User: The target is large ribosomal subunit protein bL12 from Prochlorococcus marinus.

Target sequence: MSKKTDEILDSLKSLSLLEASELVKQIEEAFGVSAAASAGVVMAAPGAGGGASAAGEAAEEKTEFDVILESFDAAAKIKVLKEVRNATGLGLGEAKAMVEAAPKTIKEGASKEDAEALKKAIEAVGGKVTLK

Starting antibody Fv, numbered sequentially along each chain: VH: DVQLQESGPSLVKPSQTLSLTCSVTGDSITSDIWSWIRKFPGNRLEYMGYVDPEGDTFYNPSLKSRISITRDTSKNQYYLDLNSVTTEDTATYYCANDGFEYWGQGTLVTVSA VL: DIVLTQSPATLSVTPGNSVSLSCRASQSVRNFLHWYQQKSHESPRLLIKYASERESGIPSRFRGRGRGTRFRLSINSVETEDFGMYFCQQSRGDLLTFGGGTKLEIK

In silico complex, binder last:
């Protein structure tokens, strides 16, 4: 339990009912979810947090992706290799070994935007990519 | 049955440019990355660099001011130019694919006045 | 640059005996270490890739092992066709480097 979360809890205790209602609405807008739907998901989540945890459950949407090179057309191998090198920073030999070992995870923990961009780049040159 | 063959002069004078051609048959050069390697007297091998089918290159830093590797996909050939040669550039020059599964026969280039 | 040091420089052996050749890297190359044979007036021939994987058509008497900085090539029951130069080469980075070679010669 961090000191930051304790301070937030103390601040919440000082709110009036109206102010708490407004805060819940602002949390919903900030995270792009309904508190009612988030509360349903939070029943499966770590349990101690209450209403703020319910807003935090909106962040349970997957924010990090593993990028898996599934396969590639034989004619596209070198172009796929170049995209993998660009995305991983690996030397040519390591990147080649990785591509030849497909199906293989080529990047872990990428943002949704980065993972989708890499998938698009590889698929544009004849690779097949899965995000997990 | 991919085959590689080097061609070019066997004698080059100091300060001139050494120019070699590698002709590839049995596969398209767009399917791999292609390298130049040389072997000095005394059996020391040196990796010189590569070119890919799109013309992107890597050069050994010890050669970077003097080396150029290019290709012509319509002729299925790639090339080595090494500028300002000295007698220390005397070596057998090989072309090879990236994984070094296929090598040319090698061509001896002597740099001598 | 990754320096590969091969030892011994020359290894004399009677056909039928077994030998082991050493390659040491100045820094880890993981398993990105490959072995080549070169006979007089011939091009290098890939024997072993990725430390231990025999290339297609290479006899089983050639065995590679190692990881990181220390690698060995074993030749069981050396045949007369095996005499020549042996080189290790690393491919971990973009700058590929070779060892200085081991000459395998008839005793």
């Amino acid at each position: 339990m961090s000191k930051k979360t304790d301070e937030i809890l103390d601040s919440l205790k000082s709110l009036s009912l109206l102010e708490a209602s407004e805060l819940v609405k602002q949390i919903e807008e900030a995270f792009g979810v309904s508190a009612a739907a988030s509360a349903g998901v939070v029943m499966a989540a770590p349990g101690a947090g209450g209403g703020a945890s319910a807003a935090g459950e909106a962040a349970e949407e997957k924010t990090e992706f593993d990028v898996i090179l599934e396969s590639f057309d034989a004619a596209a191998k070198i172009k796929v290799l170049k995209e993998v090198r660009n995305a991983t920073g690996l030397g040519l030999g390591e990147a080649k070994a990785m591509v030849e070992a497909a199906p293989k995870t080529i990047k872990e923990g990428a943002s949704k935007e980065d993972a989708e961009a890499l998938k698009k780049a590889i698929e544009a040159v004849g690779g097949k990519v899965t995000l997990k | 049955d991919v085959q590689l063959q080097e061609s070019g002069p066997s004698l080059v004078k100091p300060s001139q440019t050494l120019s070699l051609t590698c002709s590839v048959t049995g596969d398209s050069i767009t399917s791999d990355i292609w390298s130049w390697i040389r072997k000095f007297p005394g059996n020391r091998l040196e990796y010189m660099g590569y070119v890919d089918p799109e013309g992107d290159t890597f050069y050994n830093p010890s050669l970077k001011s003097r080396i150029s590797i290019t290709r012509d996909t319509s002729k299925n050939q790639y090339y080595l130019d090494l500028n300002s040669v000295t007698t220390e550039d005397t070596a057998t020059y090989y072309c090879a694919n990236d994984g070094f599964e296929y090598w040319g026969q090698g061509t001896l280039v002597t740099v001598s006045a | 640059d990754i320096v590969l040091t091969q030892s011994p420089a020359t290894l004399s052996v009677t056909p039928g005996n077994s030998v082991s050749l050493s390659c040491r890297a100045s820094q880890s190359v993981r398993n990105f270490l490959h072995w080549y044979q070169q006979k007089s007036h011939e091009s290098p021939r890939l024997l072993i890739k990725y430390a231990s994987e025999r290339e297609s058509g290479i006899p089983s008497r050639f065995r590679g092992r190692g990881r990181g900085t220390r690698f060995r090539l074993s030749i069981n029951s050396v045949e007369t066709e095996d005499f020549g130069m042996y080189f290790c080469q690393q491919s971990r980075g973009d700058l590929l480097t070779f060892g200085g070679g081991t000459k395998l010669e008839i005793k």

Expert: All structures and binding outcomes here are computational predictions, and none has been measured.

User: VH D56 forms a salt bridge with target K82, and VH D98 forms one with target K96. Does VH D56G/D98G help or hurt?

Expert: It is predicted to hurt, and the mutant has no reliable pose. Glycine cannot pair with either lysine, which probably explains the loss. The starting Fv remains the working design.

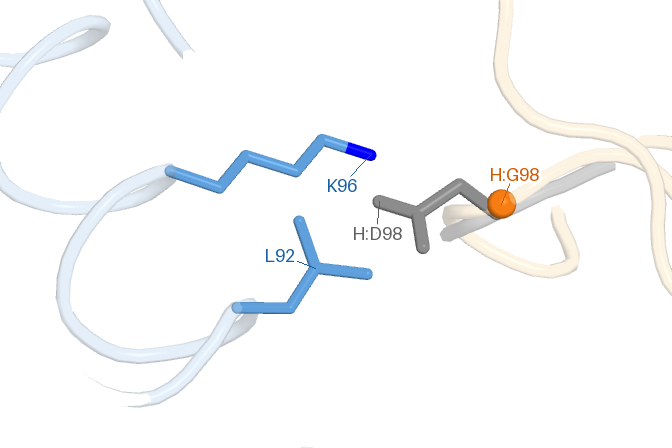
VH D98G overlaid on the earlier pose near target L92 and K96, with the old side chain gray, the new residue orange and the target blue. Here and below, any dashes link polar atoms that lie close in one sampled model; the description keeps to bonds found in a majority of the models.

User: VH T30 has no steady contact, while VH D52 packs against target K82 and pairs with its charge. Does VH T30S/D52W improve binding?

Expert: Yes, predicted binding improves greatly, and this becomes the working design. VH W52 lies across target I78, L81, K82 and L92, whereas VH S30 only grazes I78. Covering that largely hydrophobic patch with a broad ring probably outweighs the lost salt bridge, though the two mutations are not separated.

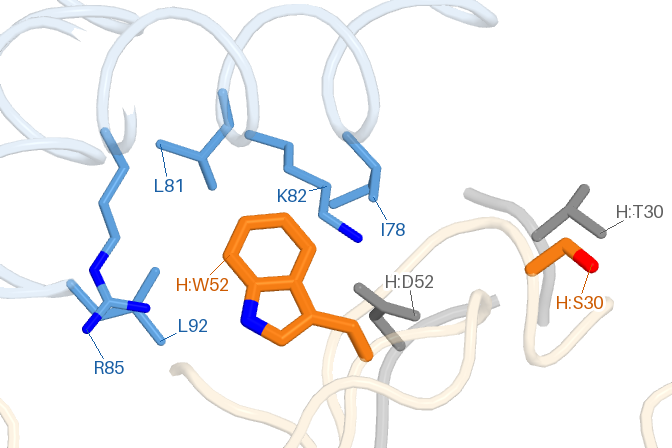
VH T30S/D52W with target I78, L81, K82, R85 and L92.

User: VH I33 and Y50 both rest on target L92, and Y50 hydrogen-bonds to target R85. What does VH I33P/Y50D do to binding?

Expert: Predicted binding becomes much weaker, so the working design stays. No pose is dependable. Proline may distort CDR-H1, and aspartate would be a poor neighbor for the target's leucine.

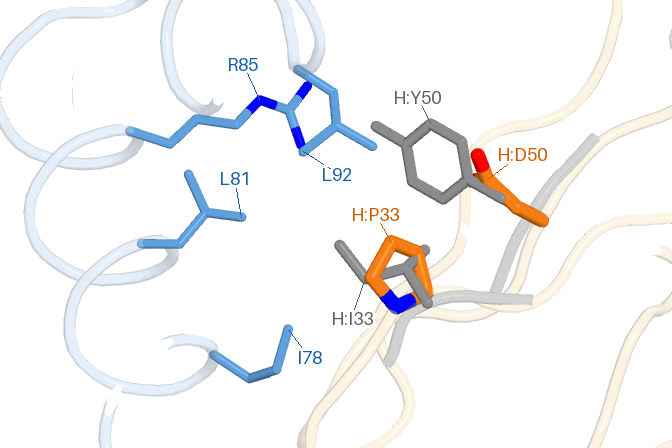
VH I33P/Y50D overlaid on the earlier pose, with target I78, L81, R85 and L92.

User: VH P53 packs against target I78, and VL S91 brushes target G93 and E94. Is VH P53T with VL S91G predicted to improve on the working design?

Expert: No, it is a step backward and is dropped. VH T53 only skims I78, while VL G91 keeps the same faint contacts. Losing proline's packing and its rigidity in CDR-H2 is a plausible cause.

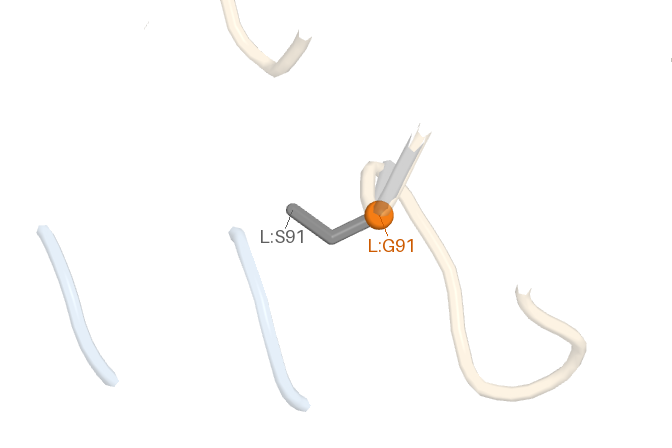
VL S91G, with the old binder overlaid on the new pose and no target residue close enough to draw.

User: VH Y50 contacts target R85 and L92, VH G99 grazes target K96, and VL F32 packs against target G93, E94 and A97. Would VH Y50H/G99D with VL F32L be preferred?

Expert: Yes, it is predicted to bind better and becomes the working design. The pose shifts, and VH D99 in CDR-H3 bridges target K77 and K96, despite lying near target E100. VH D98 gains a backbone hydrogen bond to K96, and VL Y50 packs against E100.

These gains may offset several losses: VH H50 hardly reaches L92, VL L32 packs only against E94, and VL D94 loses its bonds to R85 and the L92 backbone. No single mutation can be credited.

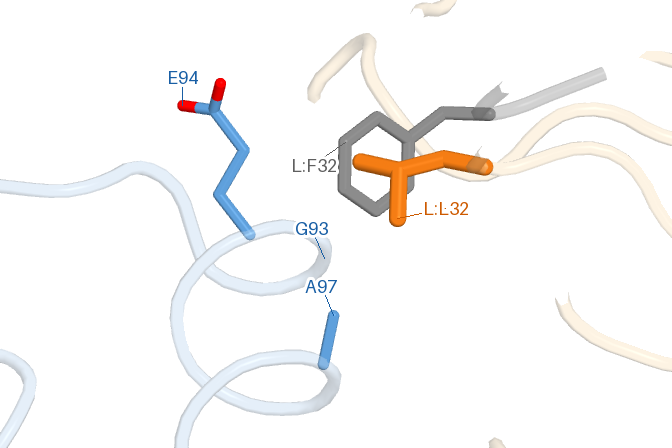
VL F32L with target G93, E94 and A97.

User: VH D32 lightly touches target I78, as VL S91 does target G93 and E94. Does VH D32E with VL S91D help or hurt?

Expert: It hurts in the prediction and is set aside. VH E32 remains peripheral, VL D91 packs against G93 with a backbone hydrogen bond, and VL D94 regains its salt bridge to target R85. These added contacts do not explain the decline.

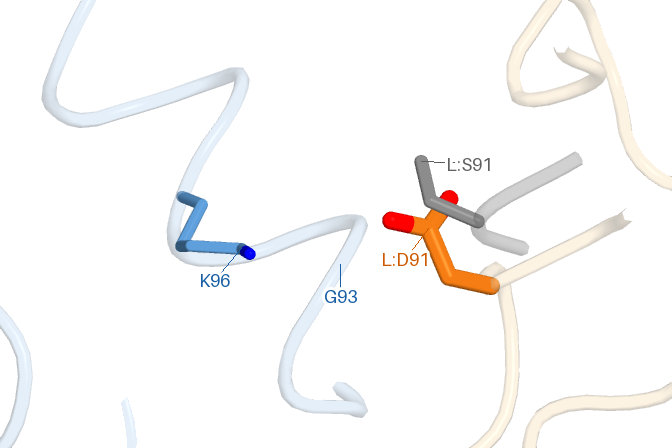
VL S91D with target G93 and K96.

User: VH E54 pairs with target K82, and VH D98 holds target K96 by a salt bridge and a backbone hydrogen bond. Does VH E54W/D98W improve binding?

Expert: No, predicted binding worsens, and the working design stands. VH W54 packs against target I78 and K82, and VH W98 against L92, G93 and K96. The pose shifts, restoring the bonds of VL D94 but separating VH D99 from target K77. The extra packing apparently cannot replace the lost charge pairs.

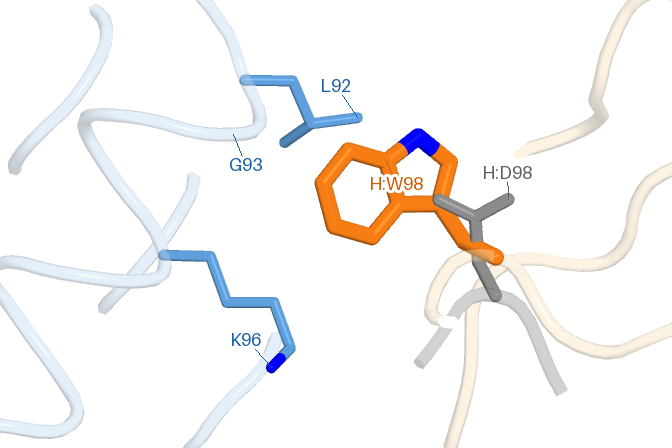
VH D98W with target L92, G93 and K96.

User: VH E54 has that salt bridge to target K82, and VL R92 has one to target E94. What follows from VH E54D with VL R92Y?

Expert: Binding is predicted to strengthen, making this the working design. The shorter VH D54 still pairs with K82, and VL Y92 packs against E94. VL R30 also pairs with E94, so a ring may be more useful here than a second positive charge, though either mutation could supply the gain.

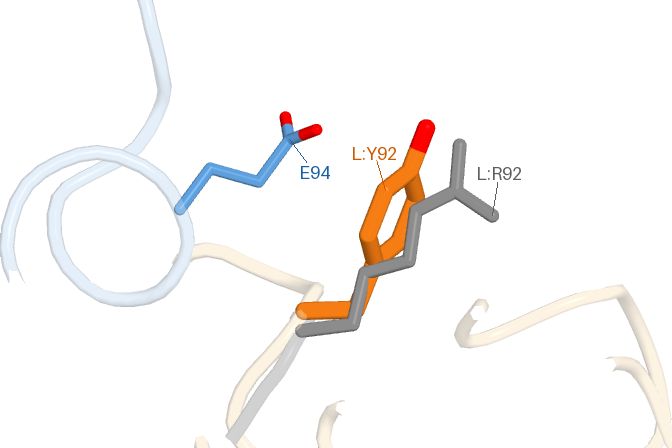
VL R92Y with target E94.

User: VH D99 bridges target K77 and K96 near E100. VL Y50 packs against target A97 and E100 and hydrogen-bonds to the latter. Is VH D99R with VL Y50I an improvement?

Expert: No, it is a large predicted step backward and is discarded. VH R99 pairs with E100 but puts positive charge beside both lysines, and VL I50 makes no steady contact. VH D98 also loses its backbone bond to K96. Repulsion and the missing tyrosine probably outweigh the contacts gained elsewhere.

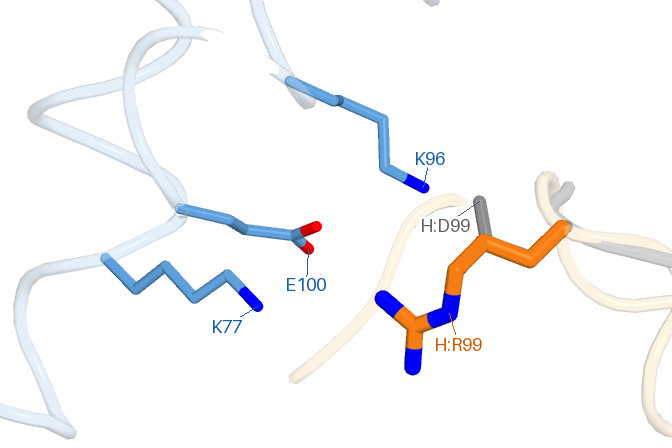
VH D99R with target K77, K96 and E100, the old binder overlaid on the new pose.

User: VH D32 grazes target I78, and VH P53 packs against it. Would VH D32S/P53E be preferred?

Expert: No, the working design is predicted to bind far better. VH S32 still grazes I78, and VH E53 only brushes target I78 and K79, forming no salt bridge. As with threonine, the loss of proline's nonpolar packing may be responsible.

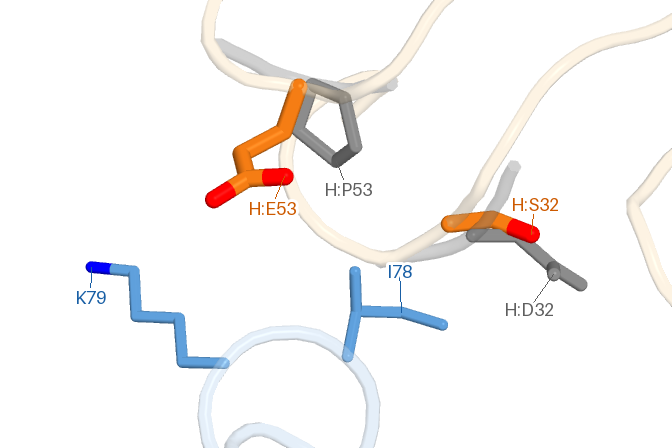
VH D32S/P53E with target I78 and K79.

User: VH H50 skims target L92, while VH W52 now covers target I78, L81, K82, R85 and L92. Does reverting both, with VH H50Y/W52D, help or hurt?

Expert: It hurts greatly in the prediction, so neither is kept. VH Y50 recovers its R85 hydrogen bond and L92 packing, but VH D52 offers only a salt bridge to K82. Uncovering the hydrophobic patch is the likely cost.

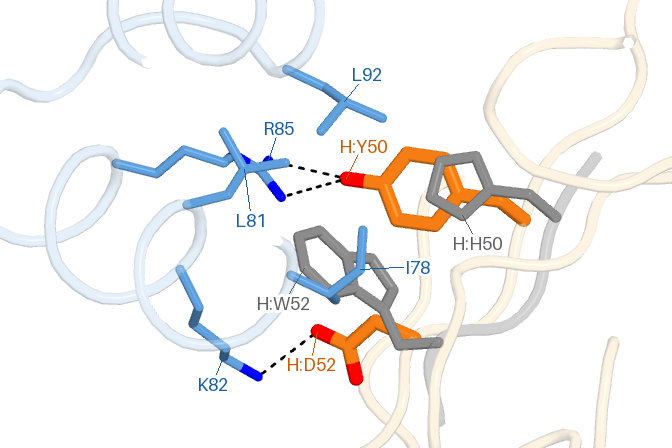
VH H50Y/W52D with target I78, L81, K82, R85 and L92.

User: VH W52 covers that patch, and VH D98 holds target K96. Does VH W52T/D98P improve binding?

Expert: No, predicted binding is much worse, with no trustworthy pose, and the mutant is dropped. Threonine is probably too small to span the patch, while proline removes the charge and may reshape CDR-H3.

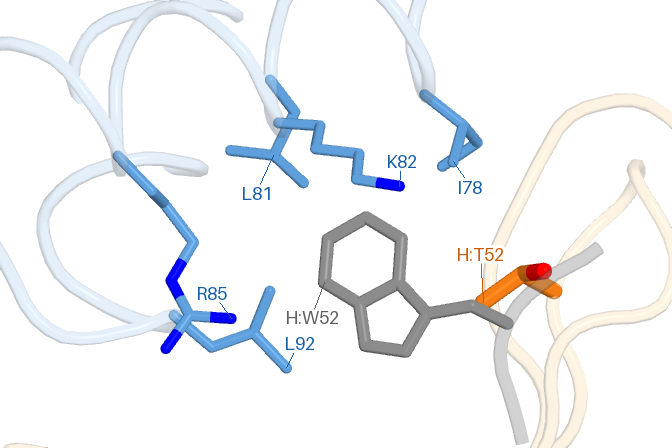
VH W52T with target I78, L81, K82, R85 and L92.

User: VL L96 has no steady target contact, unlike VH W52 on its patch. What is the effect of VH W52D with VL L96Q?

Expert: Predicted binding weakens sharply, so the working design stays. VH D52 again just pairs with target K82, and VL Q96 makes no steady contact. An indirect effect of the glutamine is possible, but every mutant that removes this tryptophan fares far worse, which points to its packing.

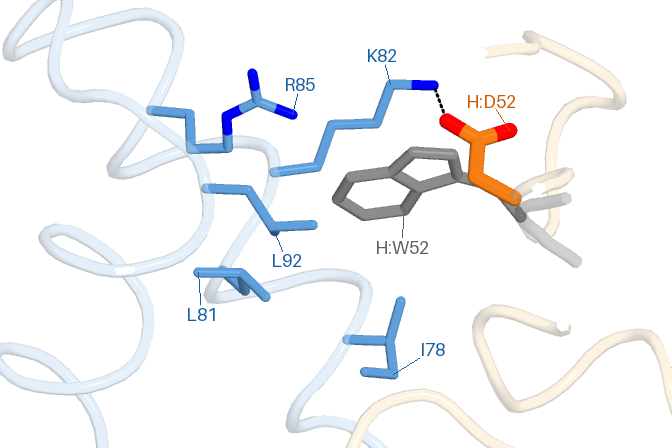
VH W52D with target I78, L81, K82, R85 and L92.

User: VH D99 pairs with target K77 and K96, and VL S91 brushes target G93 and E94. Is VH D99H with VL S91G an improvement?

Expert: No, it is predicted to be far worse and is not kept. VH H99 packs against K96 and target E100 and hydrogen-bonds to E100, but both salt bridges vanish. VH D98 loses its backbone bond and sits near the like charge of E100. VL G91 keeps the same light contacts, so the missing aspartate is the likelier cause.

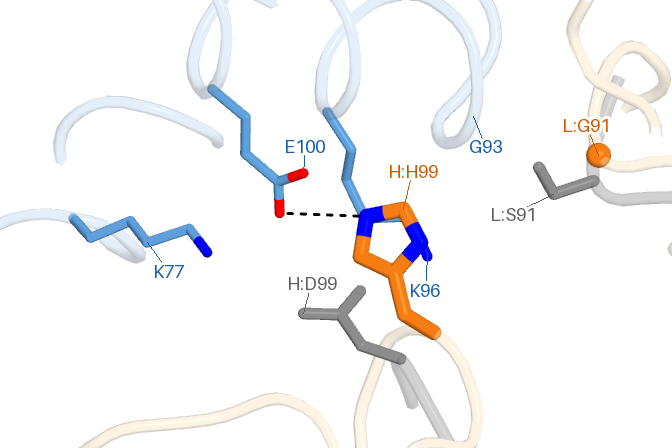
VH D99H and VL S91G with target K77, G93, K96 and E100.

User: VH I33 packs against target I78 and L92, and VH D56 pairs with target K82. Would VH I33M/D56N be preferred?

Expert: No, the working design is expected to bind far better. VH M33 keeps both contacts, but neutral VH N56 has no steady partner, and VH W52 no longer packs against K82. The aspartate may help hold that lysine against the ring.

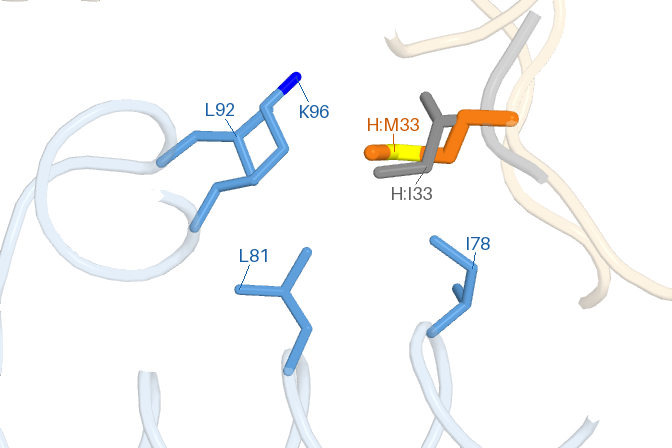
VH I33M with target I78, L81, L92 and K96.

User: Which design is best overall, and what does this target want?

Expert: The best carries VH T30S/Y50H/D52W/E54D/G99D and VL F32L/R92Y. It is predicted to bind far better than the start, with a confidently modelled interface.

Final sequence: VH: DVQLQESGPSLVKPSQTLSLTCSVTGDSISSDIWSWIRKFPGNRLEYMGHVWPDGDTFYNPSLKSRISITRDTSKNQYYLDLNSVTTEDTATYYCANDDFEYWGQGTLVTVSA VL: DIVLTQSPATLSVTPGNSVSLSCRASQSVRNLLHWYQQKSHESPRLLIKYASERESGIPSRFRGRGRGTRFRLSINSVETEDFGMYFCQQSYGDLLTFGGGTKLEIK

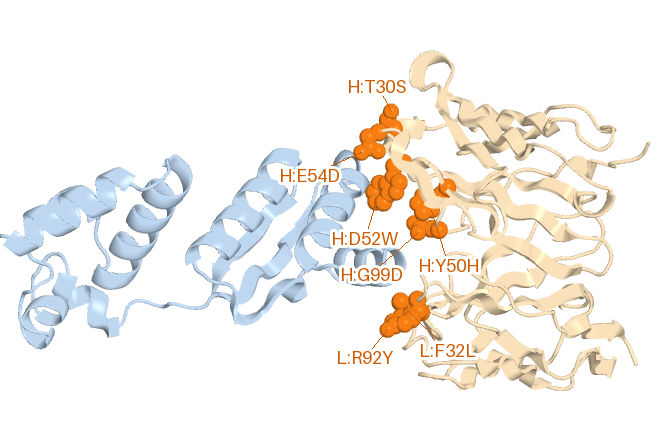
The whole final complex, with the target pale blue, the binder pale orange and side chains that differ from the start as orange spheres.

The predictions favor a large aromatic at VH 52 over the helical patch around target I78, L81 and L92, flanked by nonpolar VH I33 and P53. Around this they favor acidic side chains: VH D54 and D56 for target K82, VH D98 for K96, and VH D99 for both K77 and K96. In the light chain, R30, L32 and Y92 meet target E94 with charge and packing, while Y50 covers target A97 and E100.

They disfavor small or charged residues at VH 52, polar replacements for VH P53, and neutralizing or reversing the acids that face the lysines, even in exchange for more packing. Because the mutations come in combinations, each preference is an inference.